# Reading a nanobody interface, mutation by mutation

The target is a predicted nucleic acid-binding protein from Bacteroidota that contains a PIN domain.

Target sequence: MSLTGSREYSIVITDTSCFITLDKIGAFDVLRKAFSHIATTPEIQEEFGSELPEWIEIRPVQDHTLKEVFKETVDAGEASAIALAMETSNAVLIIDDLKGRKLASKMALSFMGTLSLLVKAKEYGVIPSIKPYIEKIQATNFRIAPSLVDLVLERTGEK

Starting nanobody, numbered sequentially along the chain: EVQLVESGGGLVKPGGSLRLSCAASGRTSNLKSSAWFRQAPGKEREFVSAIVNGRTTFYADSVKGRFTISRDNAKNSLYLQMNSLRAEDTAVYYCAATYSEDLPLDEEGYDYWGQGTLVTVSS

Backbone model:
């Protein structure tokens, strides 16, 4: 198994919804093992409401004006994450909300959702199987389309 | 801010082959997923194939085994090799792209679209 994941991205900027989901399914270690540098913003730390693991960098946005403009379209956490990505070379965002995704696209920023994080973790050899994690997510109030679950399991060889 | 231009469409007999191309220009360096959709006359546009991160491919059931999606990073181009063509493959084929690494099967997942290239499969 080829393990190339930690070098694919210089930094991964993670949104509140991803942290909440990972907390609910007990998978913070998956995030830590999949990527070499994980960051977020003070706004997202506040939204999460619990102490984040020390290995997650908390990085304030420097361009406050841009962040405030983004807040007209998305919530404060997402605005801060997208603004931070604008300031950061070779970053990827983890964002699940449609409005946040559309804004990230408008800014030509790369992104993925929480489910794709798990797919990456399997590709990197961090987890042997995605199915147990999907089952745990489905037991929460986080929604995954059944057709997307089937596609992911089929593509990863778990169907 | 990304422009996509399809080419390679045309008239072909059943059982024939055709290769579609999609050239991308503009802010392309962070694009992560590219796809082909098609729209037959009187039908809704439907998913054909996608490639994520230039390596992970997806196909609609109706084209599996006959169509192959590929990407040339040096040319900033997306391709669709269509073999064993059938009359029901007649459609306008559209190239689409997005900055998302997710598994985008729906039109809403793509931010940029080409104007389309017509493929006609007819005796």

All structures and binding effects described here come from a structure prediction model, and none has been measured in a laboratory.

## CDR3 and CDR2 against the target

Statement: D102R would impair recognition of the target. True?

Prediction: True, and severely. In CDR3, the binder's D102 forms a salt bridge with target R101, hydrogen bonds to target S116 and the G113 backbone, and rests against M112. With arginine, the model finds no reliable placement for the binder, plausibly because a positive charge now faces target R101. The starting design remains the running best.

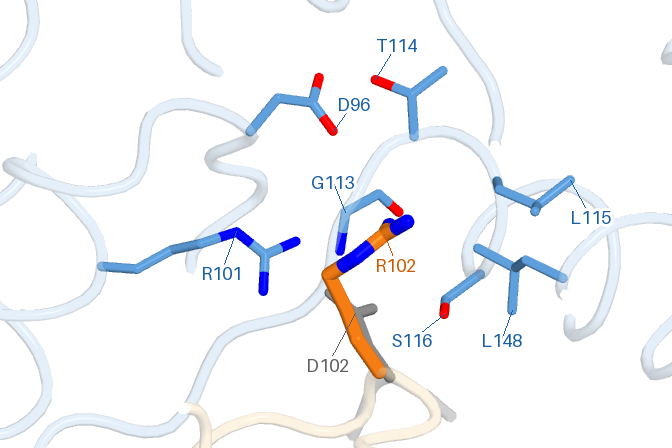
D102R laid onto the earlier pose, with the old side chain gray, the new one orange, and target residues including R101, G113 and S116 blue. Here and below, any dashes link polar atoms that lie close in one sampled model; the discussion ignores those that don't recur across predictions.

What would you expect F58Y to do to the strength of binding, if anything?

Prediction: Probably nothing. Either ring at this CDR2 position lies against target R155, and tyrosine's hydroxyl finds no new partner. The running best keeps F58.

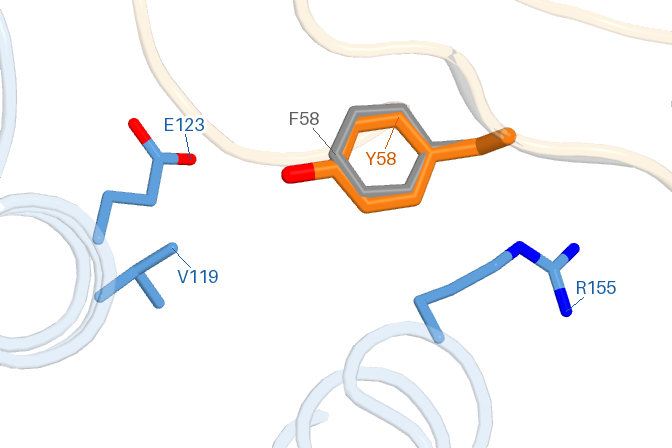
F58Y near target V119, E123 and R155, with the old binder laid onto the new pose.

Would D111Q likely compromise the binder's hold on the target?

Prediction: Yes, it likely would. Glutamine preserves this CDR3 position's hydrogen bond to target S105 and also presses against that serine, while binder K64 gains a salt bridge with target E154. These contacts do not explain the decline. D111 stays.

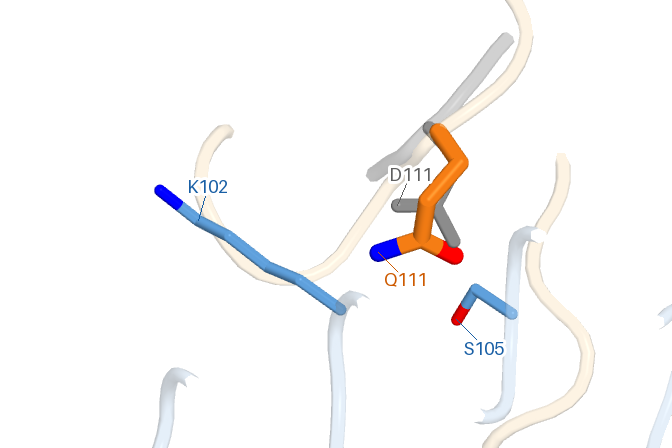
D111Q beside target K102 and S105.

## CDR1 and the target backbone

If we introduce R27I, should we expect the binder to improve?

Prediction: No, expect a decline. Binder R27 hydrogen bonds to the backbone of target M107 and leans on A108. Isoleucine has no side-chain donor and makes no lasting contact. Binder N30 also loses both its hydrogen bonds, although binder S29 gains one to the target's A108 backbone. The arginine, which is retained, may help position the whole loop.

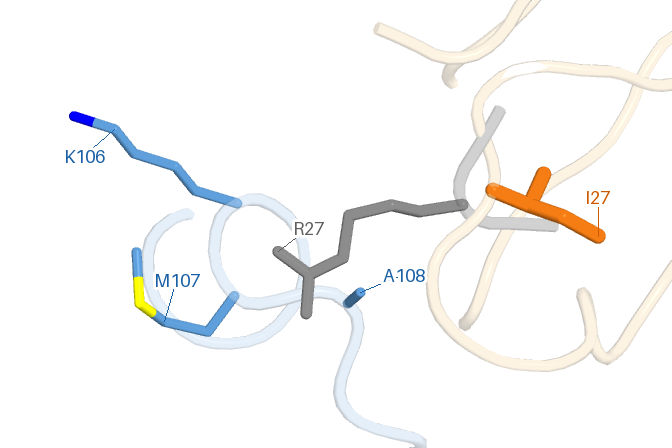
R27I beside target K106, M107 and A108.

Statement: N30L would impair recognition of the target. True?

Prediction: True, recognition would be greatly impaired. Binder N30 hydrogen bonds to the backbone of target A108 and uses its own backbone to bond with target S110. The mutant has no dependable bound structure. Leucine is similar in size but nonpolar, which suggests that the amide matters here. N30 stays.

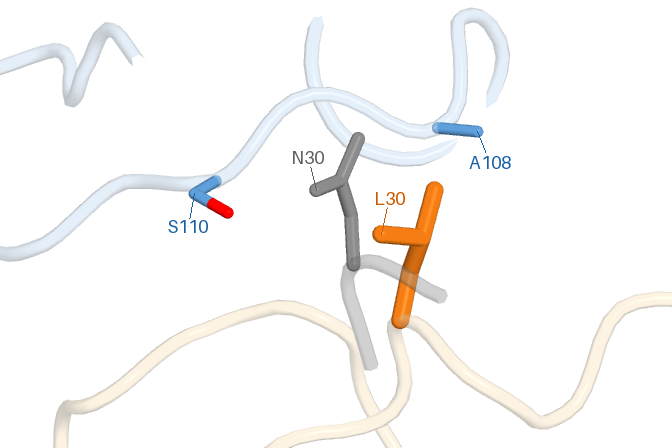
N30L beside target A108 and S110.

## CDR3 near target Y9 and M112

What effect on binding strength, if any, would you expect from E101W?

Prediction: It probably strengthens binding. Binder E101 touches target Y9 and M112, hydrogen bonds to Y9 and forms a salt bridge with K120, but it also lies near the target's negatively charged E8. Tryptophan gives up those side-chain bonds and spreads across target E8, Y9, V92, S110, M112 and K120, keeping the backbone hydrogen bond with F111.

Elsewhere, binder K32 trades its contact with target S110 for a salt bridge with E8, binder Y112 bonds to the target's S105 backbone, and binder N30 loses its bond to target S110. Broader packing and relief from charge repulsion probably outweigh the losses. The E101W mutant becomes the running best.

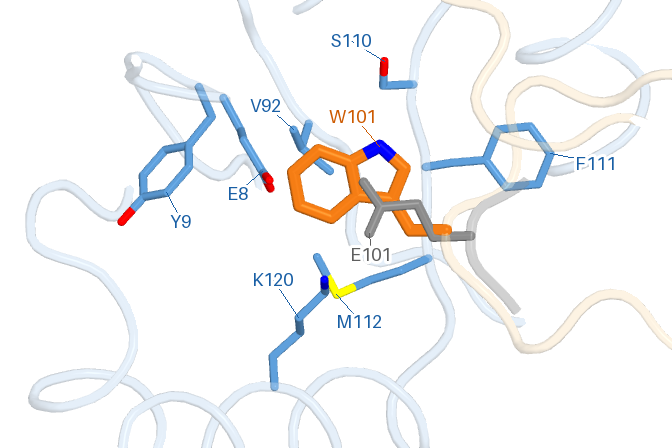
E101W among target E8, Y9, V92, S110, F111, M112 and K120.

## CDR2 beside target R155

Is F58P likely to loosen the binder's hold on the target?

Prediction: Yes, the hold likely loosens. Binder F58 now only grazes target R155, as does proline, so direct contact explains little. Proline restricts the backbone and may disturb the binder more widely: its R27 loses the hydrogen bond to target M107. F58 is kept.

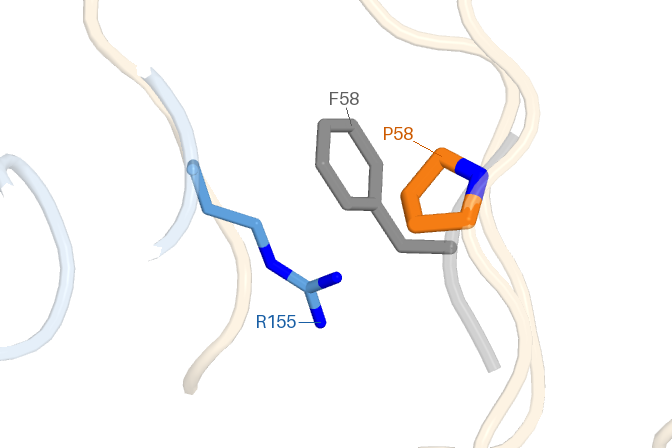
F58P beside target R155.

## CDR3 across the target's helices and the F111 loop

Should we expect a better binder if we introduce Y99F?

Prediction: No, expect no meaningful change. Binder Y99 lies against target S105, A108, L109 and F111. Phenylalanine keeps all but the L109 contact and adds a backbone hydrogen bond with F111. The ring seems to matter more than the hydroxyl. The running best retains Y99.

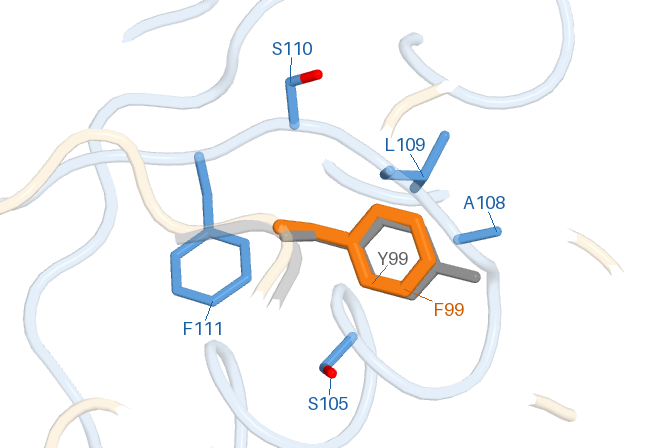
Y99F against target S105, A108, L109, S110 and F111.

Statement: D111E would impair recognition of the target. True?

Prediction: True, and by a wide margin. Binder D111 hydrogen bonds to target S105. Glutamate has the same charge and just one more methylene group, yet the model cannot place the mutant with confidence. Since glutamine also does worse, a short side chain may be what this position needs. D111 stays.

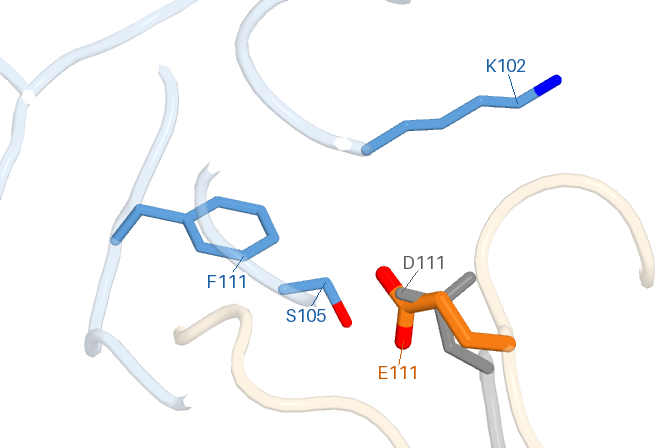
D111E near target K102, S105 and F111.

How would you expect L103I to affect binding strength, if at all?

Prediction: It probably weakens binding a great deal. Binder L103 sits against target V152, whereas isoleucine only brushes target S116, L148, L151 and V152. Binder K32 also loses its salt bridge with target E8, and binder W101 its contact with S110. Isoleucine branches closer to the backbone, which may spoil the fit despite its similar hydrophobicity. L103 is kept.

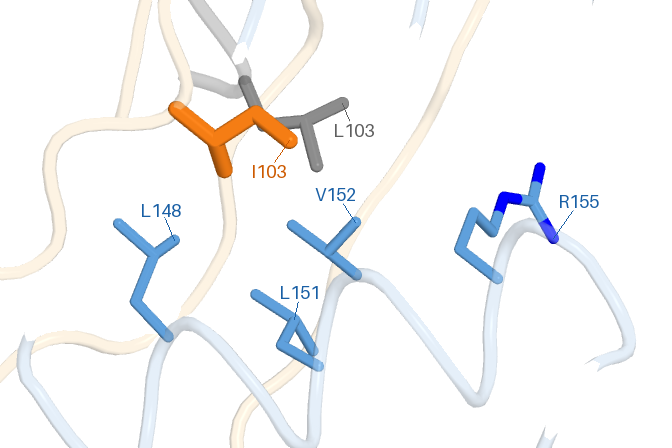
L103I facing target L148, L151, V152 and R155.

Would Y99R likely compromise the binder's grip?

Prediction: Yes, likely severely. Tyrosine covers target S105, A108, L109 and F111, while arginine yields no trustworthy complex. Given that phenylalanine is tolerated, this patch appears to suit an aromatic ring far better than a flexible, charged chain. Y99 stays.

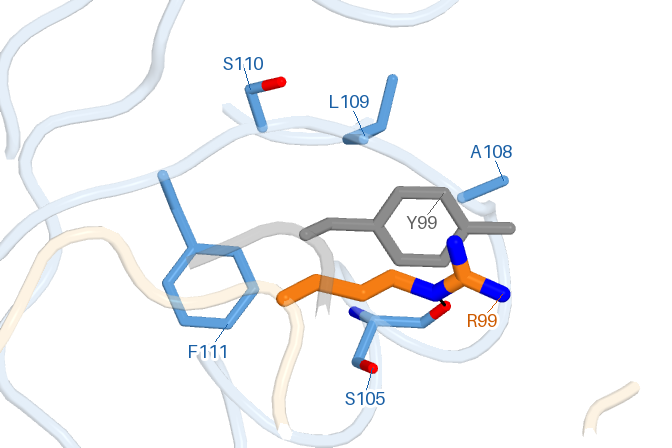
Y99R near target S105, A108, L109 and F111.

If we make D102W, should we expect an improvement?

Prediction: No, expect a steep decline. Aspartate pairs with target R101 and hydrogen bonds to G113 and S116, but the tryptophan mutant has no convincing bound arrangement. A large neutral ring cannot supply that salt bridge and may crowd the site. The running best keeps D102.

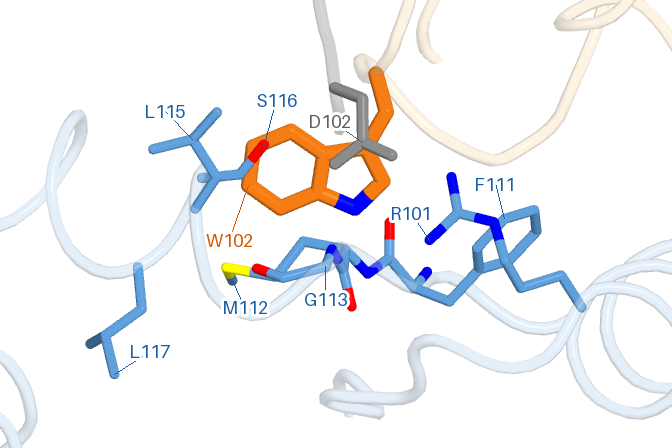
D102W laid onto the earlier pose, near target R101, M112, G113 and S116.

Statement: S100I would impair recognition of the target. True?

Prediction: True, recognition would suffer badly. Both serine and isoleucine contact target F111, but the mutant binder docks differently. The bulkier, branched side chain may not fit the original arrangement. S100 stays.

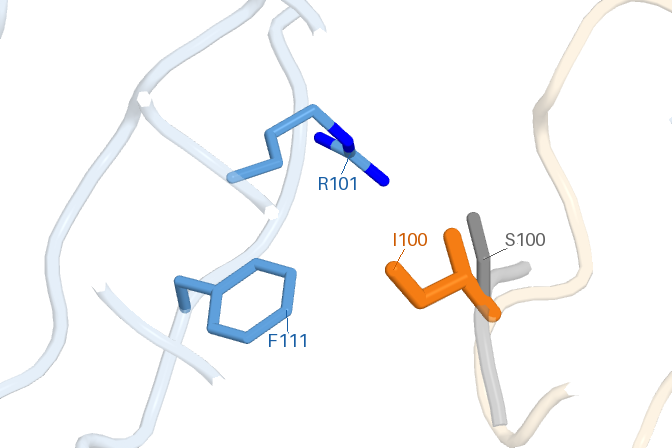
S100I near target R101 and F111, with the old binder laid onto the new pose.

What, if anything, would you expect W101S to do to binding strength?

Prediction: Probably weaken it sharply. Serine keeps the backbone hydrogen bond with target F111 but loses all of tryptophan's packing, including that on target Y9, V92 and M112. The links from binder K32 to target E8 and from binder Y112 to target S105 also disappear. Removing the original negative charge thus seems insufficient without a large side chain to cover this surface. W101 is kept.

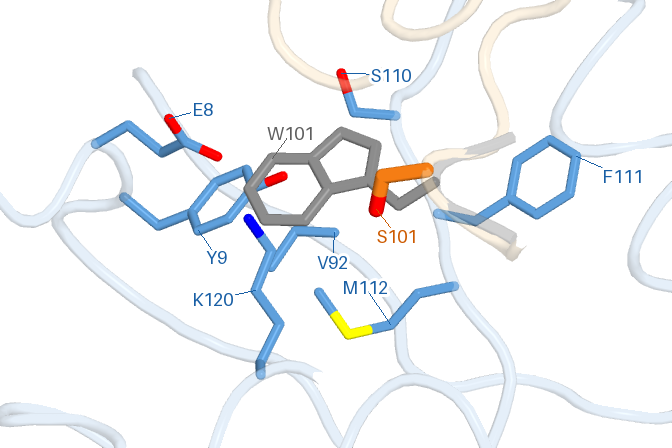
W101S among target E8, Y9, V92, F111, M112 and K120.

Would D102Q be likely to undermine the hold on the target?

Prediction: Yes, likely to a large degree. Glutamine can form hydrogen bonds, as aspartate does with target G113 and S116, but it is longer and has no charge to pair with target R101. No reliable binding mode emerges. Together with the arginine and tryptophan mutants, this points to a need for a compact acidic residue. D102 stays.

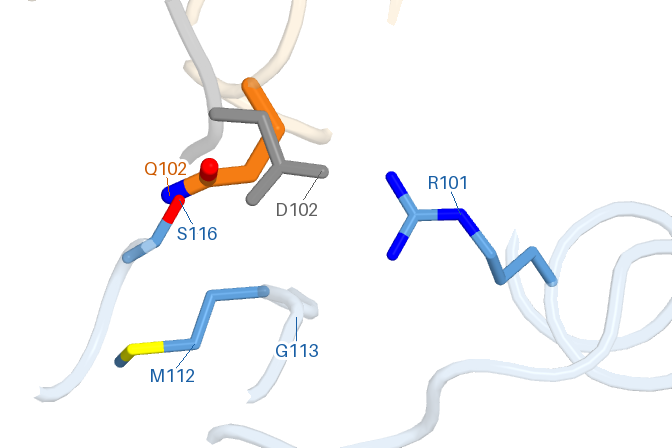
D102Q laid onto the earlier pose, near target R101, M112, G113 and S116.

## CDR1 beside target E8

If we introduce K32R, should we expect the binder to improve?

Prediction: Yes, improvement is expected. Lysine and arginine both form a salt bridge with target E8 and both lie near the target's positive K120, so the contacts do not explain the gain. Arginine's broad guanidinium group may meet the carboxylate with better geometry. K32R joins E101W in the running best.

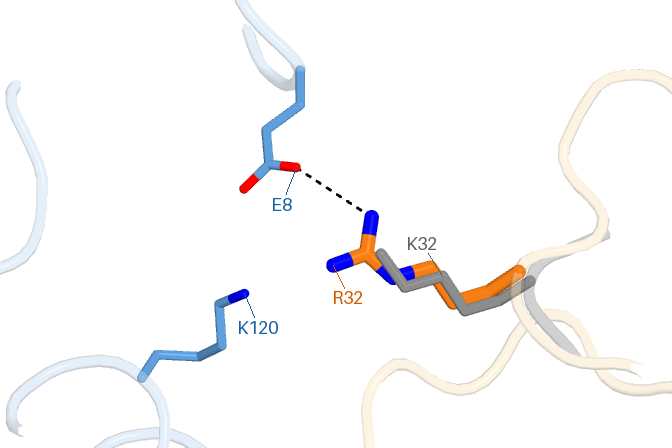
K32R beside target E8 and K120.

## CDR3 near target R101 and R155

Statement: S100F would impair recognition of the target. True?

Prediction: True, and strongly so. In the running best, S100 hydrogen bonds to target R101 and touches F111. Phenylalanine contacts target L98, R101, K102 and F111, but the hydrogen bond is gone and the binder sits differently. As with isoleucine, added bulk seems to force a less favorable arrangement. S100 stays.

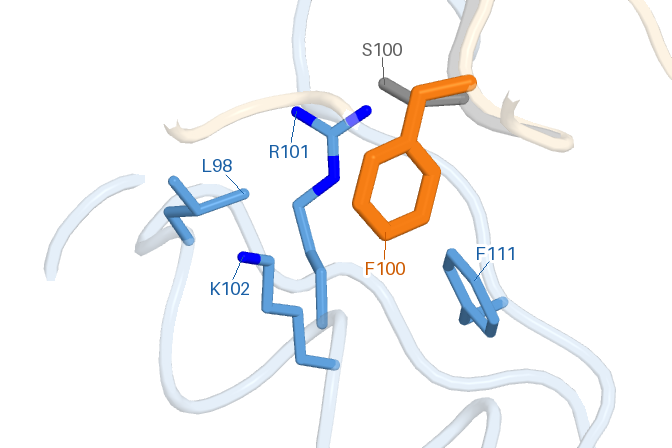
S100F near target L98, R101, K102 and F111, with the old binder laid onto the new pose.

What change in binding strength, if any, would you expect from L105E?

Prediction: Binding probably strengthens. Binder L105 rests against target L151 and R155, and glutamate replaces that packing with a salt bridge to R155. Binder L103 now reaches both of those target residues and binder D106 settles against L151, although binder W101 loses touch with target S110 and K120. The likely benefit is a new charge pair, with neighbors taking over the packing. L105E is carried forward.

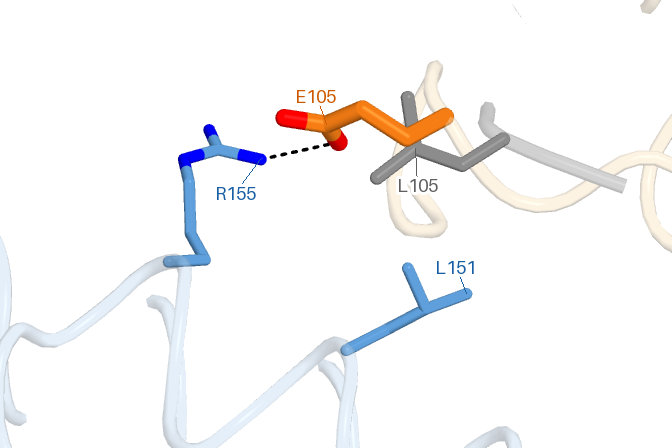
L105E beside target L151 and R155.

## The interface as a whole

The overall best design combines K32R, E101W and L105E. It is predicted to bind far better than the starting nanobody, and its interface is modelled with confidence.

Final sequence: EVQLVESGGGLVKPGGSLRLSCAASGRTSNLRSSAWFRQAPGKEREFVSAIVNGRTTFYADSVKGRFTISRDNAKNSLYLQMNSLRAEDTAVYYCAATYSWDLPEDEEGYDYWGQGTLVTVSS

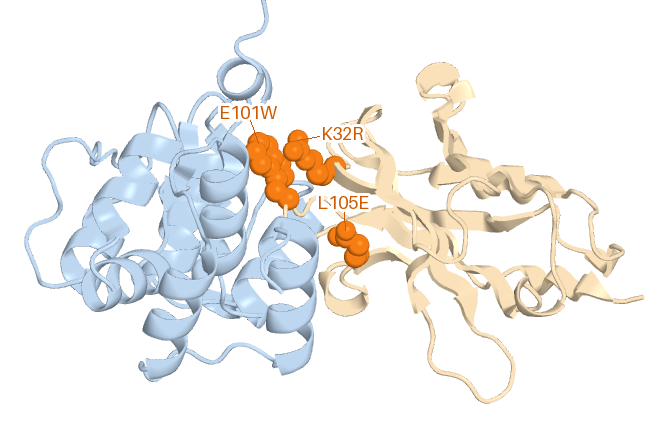
The whole final complex, with the target pale blue, the binder pale orange, and the changed side chains R32, W101 and E105 as orange spheres.

The predictions favor an interface carried mainly by CDR3, where adjacent binder positions have very different needs. Position 99 suits an aromatic ring, and position 100 a small serine beside target F111. Position 101 favors tryptophan over target Y9, V92 and M112, while 102 favors aspartate for target R101, G113 and S116. Leucine at 103 fits against target V152, glutamate at 105 pairs with target R155, and a short aspartate at 111 bonds to target S105.

In CDR1, the predictions favor R27 and N30 for hydrogen bonds to the target backbone, and arginine at 32 opposite target E8. In CDR2, position 58 accepts phenylalanine or tyrosine.

They argue against aliphatic replacements at binder positions 27 and 30, proline at 58, arginine at 99, bulk at 100, a small residue at 101 and loss of the aspartate at 102. Even the conservative L103I and D111E carry large predicted costs, so this target appears to demand the matching shape as well as the matching chemistry.